Substitution by substitution: a nanobody on a RelE/ParE family toxin

One tyrosine stands out on this target, a type II toxin-antitoxin system toxin of the RelE/ParE family from Alcanivorax sp. S71-1-4. It sits on a helix, and the starting nanobody reaches it from all three of its binding loops (CDR1, CDR2 and CDR3) and from its framework. The structures are computed, and so is every judgement of better or worse; nothing here is measured.

Target sequence: MAFYKLTEEAAEDLASIYYFGVVNFGSTLADTYVDGLEKRFEQIGRAPELYPAIEHVMAGYRLSVYRRHSIYFRLT

Starting nanobody sequence: QVQLVESGGGLVQAGGSLRLSCAASGRSIYIVFNGWFRQAPGKERDIVAAIRGRKPKTYYADSVKGRFTISRDNAKNTVYLQMNSLKPEDTAVYYCNAVTLSPDSRELKRSWGQGTQVTVSS

Co-folded model of the target and the binder:
Amino acid sequence: MAFYKLTEEAAEDLASIYYFGVVNFGSTLADTYVDGLEKRFEQIGRAPELYPAIEHVMAGYRLSVYRRHSIYFRLT
Amino acid sequence: QVQLVESGGGLVQAGGSLRLSCAASGRSIYIVFNGWFRQAPGKERDIVAAIRGRKPKTYYADSVKGRFTISRDNAKNTVYLQMNSLKPEDTAVYYCNAVTLSPDSRELKRSWGQGTQVTVSS
């Protein structure tokens, strides 16, 4: 099973997405969306090379797009 | 483990005010967001207000905008809900919530207080 870690800034962004979703769409849809994001984080951890590098924009980083949000990550 | 303790609920007449407090305690906690939710009998628990832990940004339900104010004292690890111009429809059990980052930095966890009753009489 692959591992990943969230930065404090990413955790704040994820929590902001959650509360925005709760306010605008209700708890059920917000929970579902965040669960989907967390599943994407696991997919990234297992096979990070499946996602395009963005060296020109952010050296050492890759990008995964989940619905309306961009996930920027790096291998450690 | 984060423990949340609400206080400040009670009985108040319509038009009155109350201030709810929610004190957080626990080891090695990183609180990303705090929220207040409420649940009236026979209804689902609904959001009232939320506040970001590091960069101040607040969220309010439409039904409480202009009347309720959420705030946070980072030194005391305490979040407050100032409730003004209270109406009978504000009657509910109010729950404090905290969203924390897990110790291994993998997952957000949500913690809830025991609830405090607010009753607004006409």

That tyrosine is the target's Y19. Around it lie greasy helix residues (A11, L14, A15, V22, V23), the acids E8, E12, D31 and E38, and a loop running from A2 to L6. Each variant below changes the working design, the best design so far, and replaces it only if it ranks better.

Q: The variant combines R52M in CDR2 with E107R in CDR3. The binder's R52 lies along the target's E12 and forms salt bridges with E12 and D13, while E107 has no steady contact. What happens when a charge is removed at one position and reversed at the other?

A: The variant ranks better and becomes the working design. M52 now rests against the target's S16 and Y19, and R107 lies against E38. Nearby, the binder's R106 gains contact with Y4. A positive residue probably suits E38 better than a negative one, but the two substitutions came together, so neither can claim the gain.

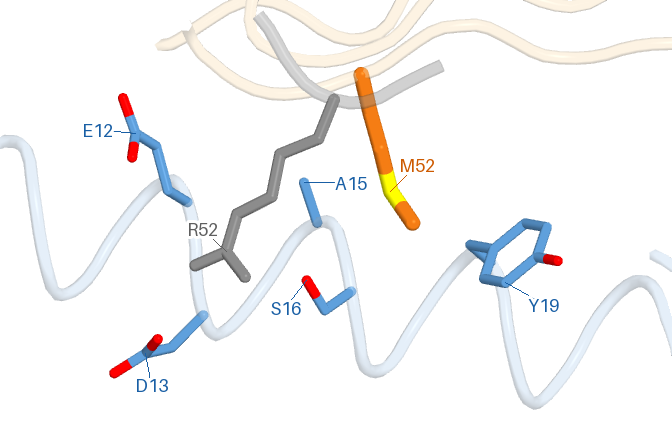
Close-up of R52M, with the old side chain gray, the new one orange, and the target's E12, D13, A15, S16 and Y19 blue. In every panel, a dashed line is a polar contact in that particular model; only those that persist from model to model count as bonds in the text.

Q: Next come F33I in CDR1 and R106F in CDR3. F33 sits against the target's Y18 and Y19. R106 lies on Y4, its side chain hydrogen-bonds to the backbone of A2 and Y4, and its own backbone bonds to Y4. Can two greasy residues take over?

A: There is a predicted loss, and the working design stays as it was. Neither I33 nor F106 can be placed with confidence in the model. Phenylalanine cannot replace the hydrogen bonds of the arginine side chain, which may contribute, but the pair leaves the blame undivided.

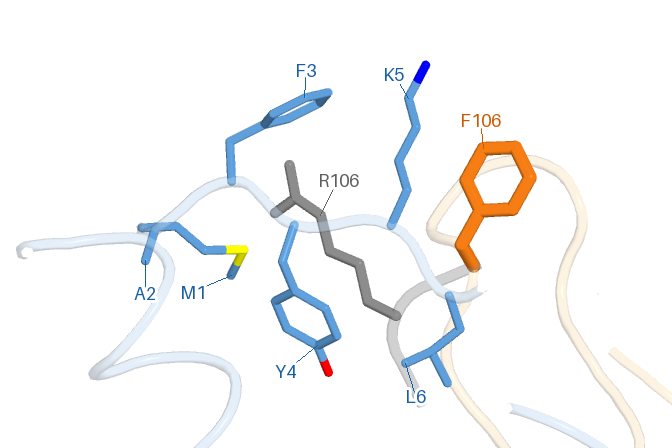
Close-up of R106F beside the target's loop residues M1, A2, F3, Y4, K5 and L6.

Q: Y30N in CDR1 is paired with D104V in CDR3. Y30 rests on the target's E8 and hydrogen-bonds to E12; D104 only grazes K5. Does the interface tolerate both?

A: Predicted affinity decreases, and the variant is set aside. N30 has no steady contact, and V104 still only grazes K5. The binder's L101 and S105 also lose contacts with the target's loop. These changes do not show which substitution is responsible.

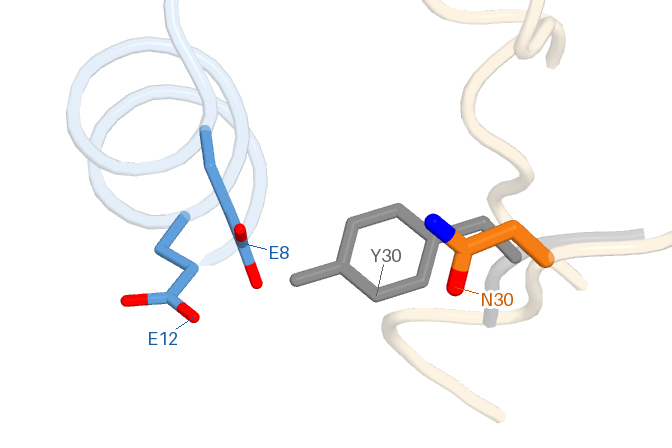
Close-up of Y30N, with the target's E8 and E12.

Q: F33T joins R110L. F33 still lies against the target's Y18 and Y19. R110, in CDR3, touches Y18 and V34 and makes salt bridges with D31 and D35. What does the pair do?

A: This one ranks worse, so the working design is unchanged. T33 keeps only Y19, and L110 keeps only Y18. Leucine has no charge to offer D31 and D35, a likely part of the loss, though F33T may share in it.

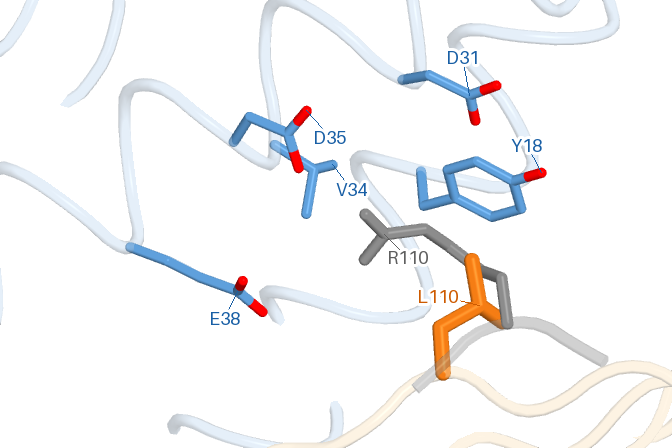
Close-up of R110L, with the target's Y18, D31, V34, D35 and E38.

Q: Now a single substitution, R106L. The arginine still holds the target's A2 and Y4 through hydrogen bonds and lies against Y4. Would leucine serve there?

A: No: the variant ranks worse and is not kept. L106 shifts to K5 and gives up A2 and Y4. The binder's R107 moves from E38 to Y4, and S105 loses its contacts with K5 and L6. Since only one residue changed, the loss belongs to R106L, probably because position 106 lets go of Y4.

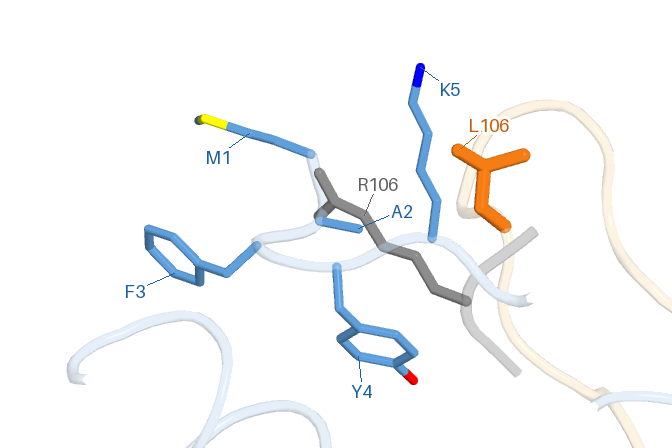
Close-up of R106L, with the target's M1, A2, F3, Y4 and K5.

Q: F33Q is combined with V99L in CDR3. F33 touches the target's Y18 and Y19, and V99 touches Y18. How does a polar residue in CDR1 fare beside a larger greasy one in CDR3?

A: The variant ranks about level with the working design, which stays. Q33 makes only fleeting contacts, while L99 reaches A15 as well as Y18. The larger leucine may offset what the glutamine gives up, but the pair cannot prove it.

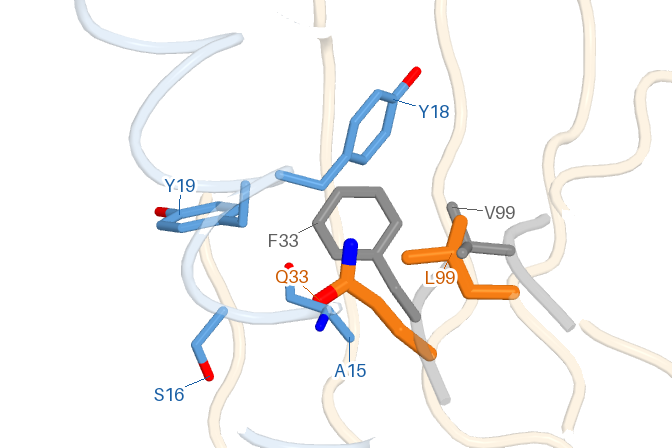
Close-up of F33Q and V99L, with the target's A15, S16, Y18 and Y19.

Q: Position 106 returns alone, as R106T. The arginine's bonds to the target's A2 and Y4 are in place as before. What does a small polar residue do?

A: A predicted gain follows, and R106T joins the working design. T106 loses the arginine's side-chain hydrogen bonds, yet it rests on A2 and Y4 and keeps the backbone hydrogen bond to Y4. The binder's R110 also gains a salt bridge with E38. Threonine may fit because it is small and still holds Y4.

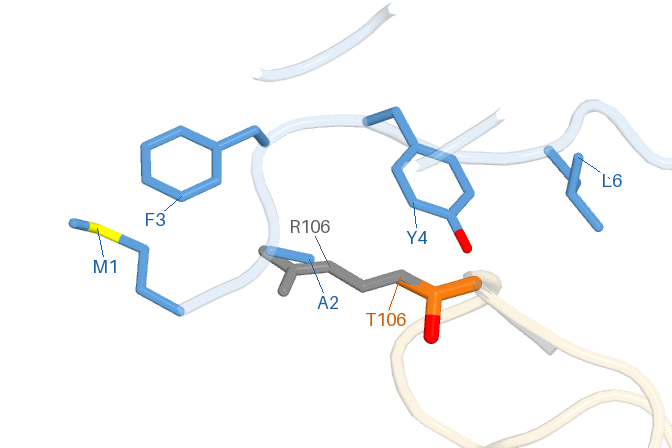
Close-up of R106T, with the target's M1, A2, F3, Y4 and L6.

Q: Y59N in CDR2 goes in with V99I. Y59 lies against the target's Y19 and V23, and V99 against Y18. Does either matter here?

A: Predicted affinity hardly moves, and the working design is kept. N59 holds Y19 but loses V23, while I99 touches L14 and Y18. Isoleucine keeps position 99 greasy, which may help balance the smaller contact at 59.

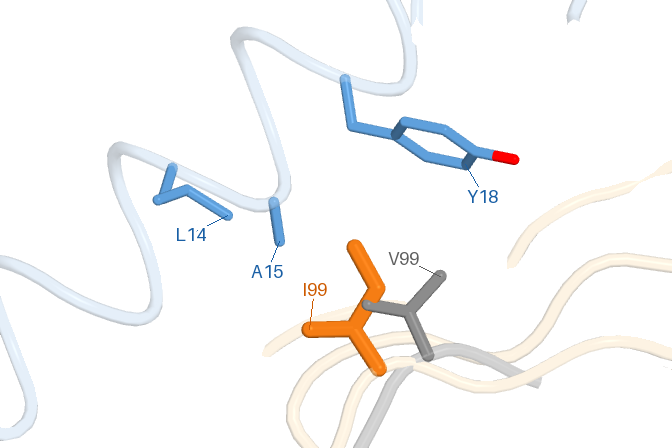
Close-up of V99I, with the target's L14, A15 and Y18.

Q: T106I and L108N both fall in CDR3. T106 touches the target's A2 and Y4 and has its backbone bond to Y4. L108 sits on L14 and A15, with a backbone hydrogen bond to E38. What follows?

A: The variant ranks far worse and is dropped. I106 still touches A2 and Y4 but loses the backbone bond. N108 keeps L14 and the bond to E38 but loses A15. A polar asparagine is probably a poor partner for greasy L14, though T106I could also contribute.

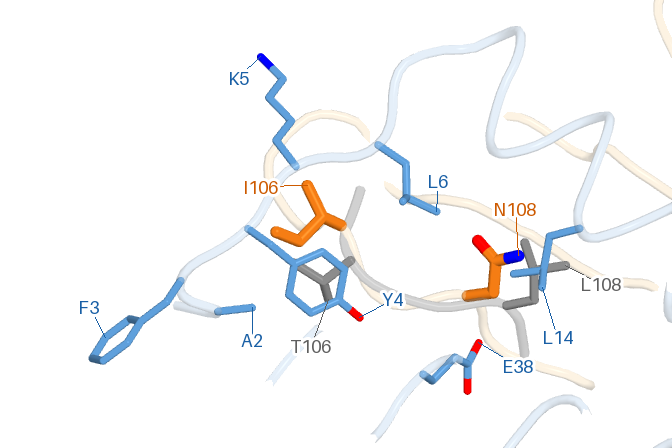
Close-up of L108N and T106I, with the target's A2, F3, Y4, K5, L6, L14 and E38.

Q: Two lysines arrive together, Y30K and L108K. Y30 now touches only the target's E8, while L108 again covers L14 and A15 and bonds to E38 through its backbone. Can added charge pay its way?

A: The predicted loss is large, and the working design stands. K30 does form a salt bridge with E8, but K108 has no steady contact at all. A charged side chain suits greasy L14 and A15 badly, which is a likely reason, although the substitutions are not separated.

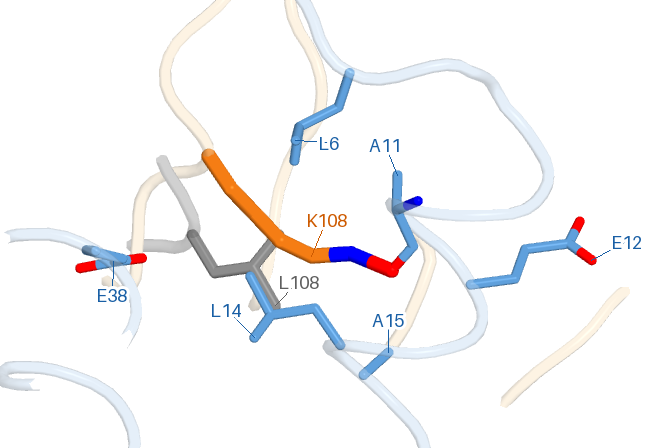
Close-up of L108K, with the target's L6, A11, E12, L14, A15 and E38.

Q: Y59F is tried with N97S. Y59 rests on the target's Y19 and V23; N97, in CDR3, just brushes Y18. Are the hydroxyl and the amide needed?

A: Apparently not, as the variant ranks about the same and the working design remains. F59 keeps both Y19 and V23, and S97 makes no steady contact. Phenylalanine is as aromatic as tyrosine, which would account for the unchanged contacts at 59.

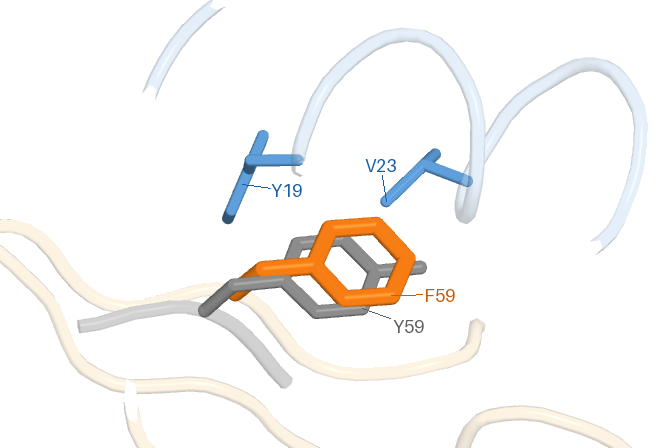
Close-up of Y59F, with the target's Y19 and V23.

Q: Y59L is coupled with S105F. Y59 has the same two partners, and S105 touches the target's K5 while pairing backbone to backbone with L6. Does more bulk at 105 help?

A: There is no clear predicted change, so nothing is carried forward. L59 keeps Y19 but not V23. F105 retains the backbone bond and spreads over L6, T7 and E8, while Y30 loses E8 and L101 loses A11. New contacts and lost ones may roughly cancel.

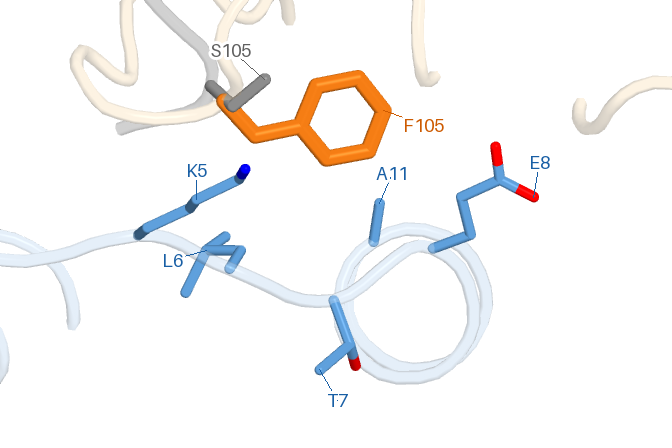
Close-up of S105F, with the target's K5, L6, T7, E8 and A11.

Q: Two neighbours in CDR1 change, V32L and F33G. V32 touches the target's A15, and F33 lies against Y18 and Y19. What happens when one side chain grows and the next disappears?

A: Predicted affinity increases, and both substitutions enter the working design. L32 now covers A11, E12 and A15. G33 has no side chain to offer, but its backbone hydrogen-bonds to Y19, as does that of the binder's G35. The longer greasy leucine probably suits the two alanines, though the gain belongs to the pair.

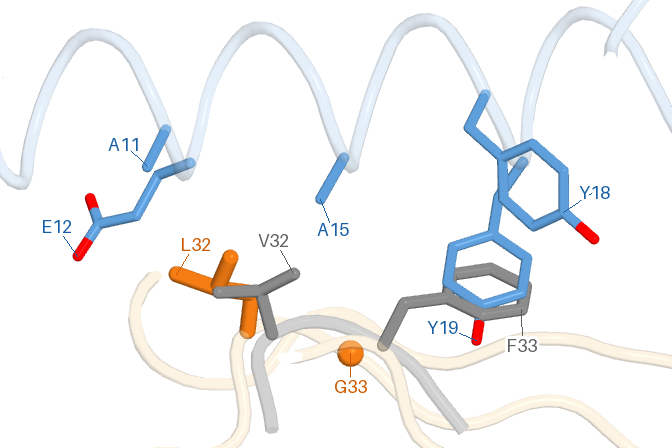
Close-up of V32L and F33G, with the target's A11, E12, A15, Y18 and Y19.

Q: D104S stands alone. The aspartate only grazes the target's A2 and K5. Is its negative charge worth keeping?

A: The ranking stays about the same, and so does the working design. S104 still grazes K5. With so little contact before or after, the charge seems to matter little.

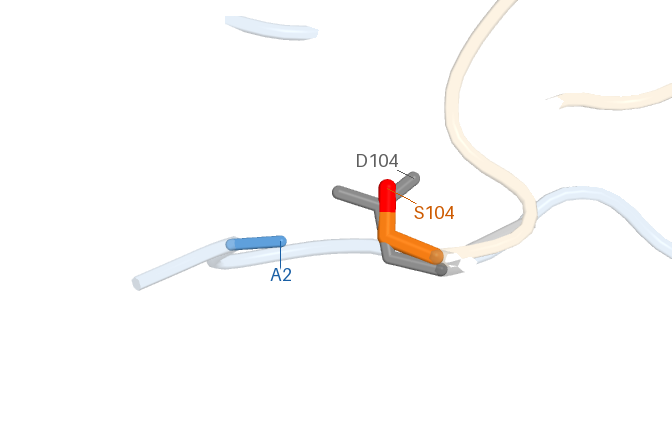
Close-up of D104S, with the target's A2.

Q: I29S in CDR1 accompanies R110K. I29 has no steady contact; R110 touches the target's Y18 and forms a salt bridge with D31. Will lysine do in place of arginine?

A: It seems to, for the variant ranks about even and the working design is retained. K110 keeps both Y18 and the salt bridge, and S29 touches nothing steadily. Lysine carries the same positive charge, which probably explains the tolerance.

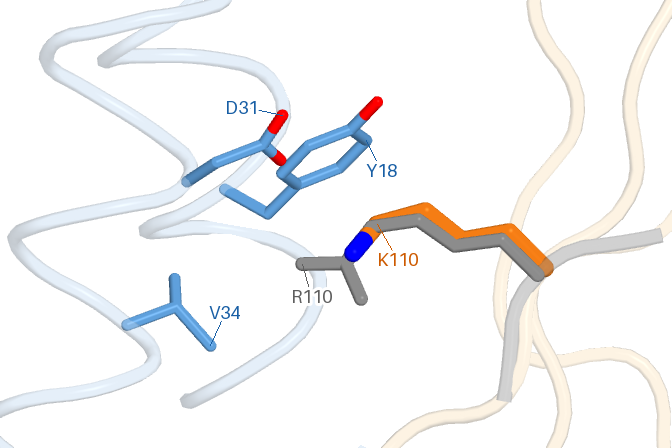
Close-up of R110K, with the target's Y18, D31 and V34.

Q: S105N is another single substitution. S105 sits on the target's K5 and shares a backbone-to-backbone bond with L6. Does a larger polar side chain alter that?

A: Hardly: predicted affinity is about unchanged, and serine stays. N105 makes the same contacts with K5 and L6, in keeping with a swap of one polar residue for another.

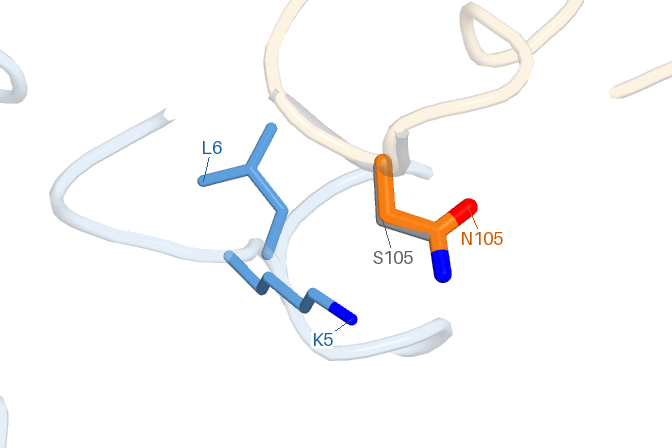
Close-up of S105N, with the target's K5 and L6.

Q: N34S and G35R alter CDR1 together. N34 just brushes the target's Y19, and the backbone of G35 hydrogen-bonds to it. Is there room for an arginine?

A: The variant ranks worse and is rejected. R35 bonds to Y18 and lies against it, but the backbone bond to Y19 is gone. The binder's F37 and I47 also lose V22, and I47 loses V23. A large charged side chain in place of glycine probably disturbs this greasy patch, though N34S is not ruled out.

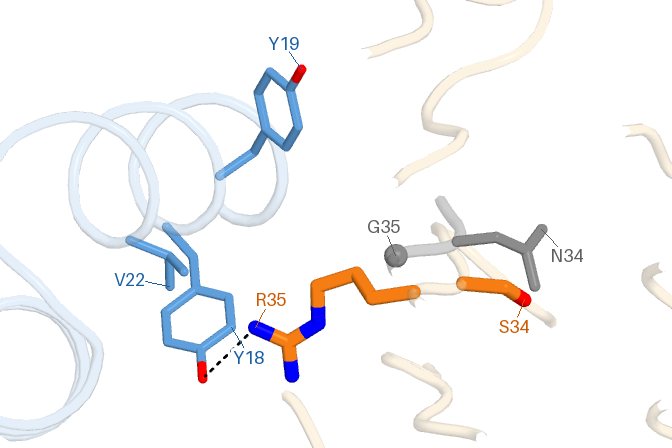
Close-up of G35R and N34S, with the target's Y18, Y19 and V22.

Q: Y30G comes with K55D in CDR2. Y30 rests on the target's E8 and hydrogen-bonds to E12, while K55 has no steady contact. What is lost along with the tyrosine?

A: Little, by prediction: the variant ranks about the same, and the working design is kept. Neither G30 nor D55 has a steady contact. The tyrosine's visible contacts therefore seem to add little here, unless K55D hides a loss.

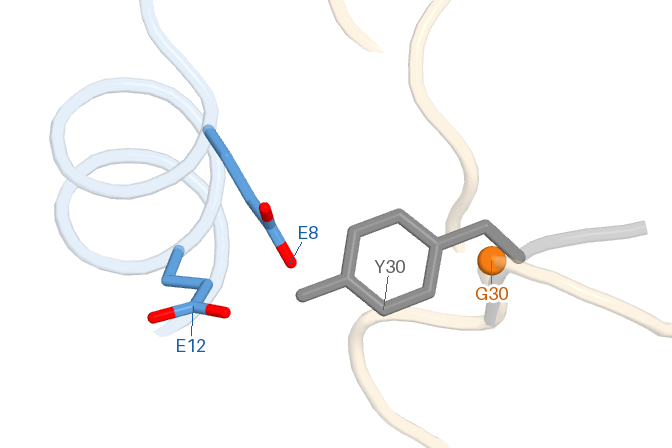
Close-up of Y30G, with the target's E8 and E12.

The best design overall is the working design that took in V32L and F33G. It carries R52M, E107R, R106T, V32L and F33G, and it ranks far better than the start, with a predicted interface of moderate confidence.

Final nanobody sequence: QVQLVESGGGLVQAGGSLRLSCAASGRSIYILGNGWFRQAPGKERDIVAAIMGRKPKTYYADSVKGRFTISRDNAKNTVYLQMNSLKPEDTAVYYCNAVTLSPDSTRLKRSWGQGTQVTVSS

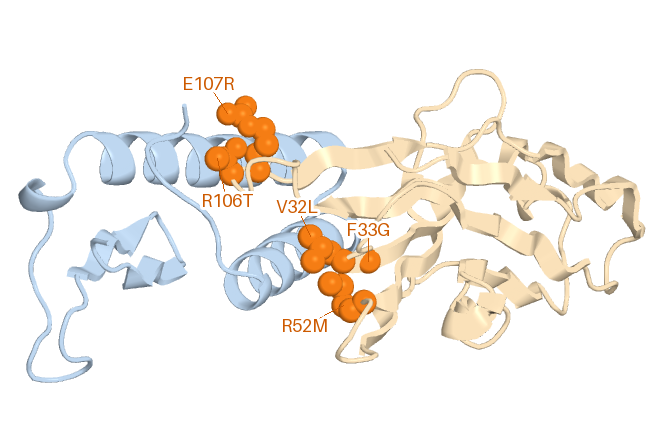
The whole final complex, with the target pale blue, the binder pale orange, and the side chains that differ from the start shown as orange spheres.

What does this target want from a binder? The predictions favor greasy side chains over its helix surface. L108 against L14 is the clearest case: asparagine and lysine there both came with large predicted losses, though each had a partner substitution. L32 over A11 and A15 belongs to a winning pair. Position 99 accepts valine, leucine or isoleucine near Y18, and F37 and I47 cover V22 and V23. Near Y19, small residues at 33 and 35 let the backbone bond to the tyrosine, and arginine at 35 is best avoided.

The acids call for positive charge. At 110, arginine or lysine can pair with D31, while leucine appeared in a losing variant. R107 beside E38 and M52 near A15 and S16 arrived together in a better design, so their separate worth is unknown. At 106, beside Y4, threonine is favored over arginine on its own evidence, and leucine is disfavored; phenylalanine and isoleucine appeared only in losing pairs. Positions 59, 104 and 105 look more forgiving, although D104V was part of a losing pair. Position 30 is less clear: glycine was tolerated, but asparagine and lysine both came in losing pairs. The predictions therefore favor keeping greasy contacts greasy, setting positive charges beside acids, and not counting on any new contact, even a salt bridge, to make up for a lost one.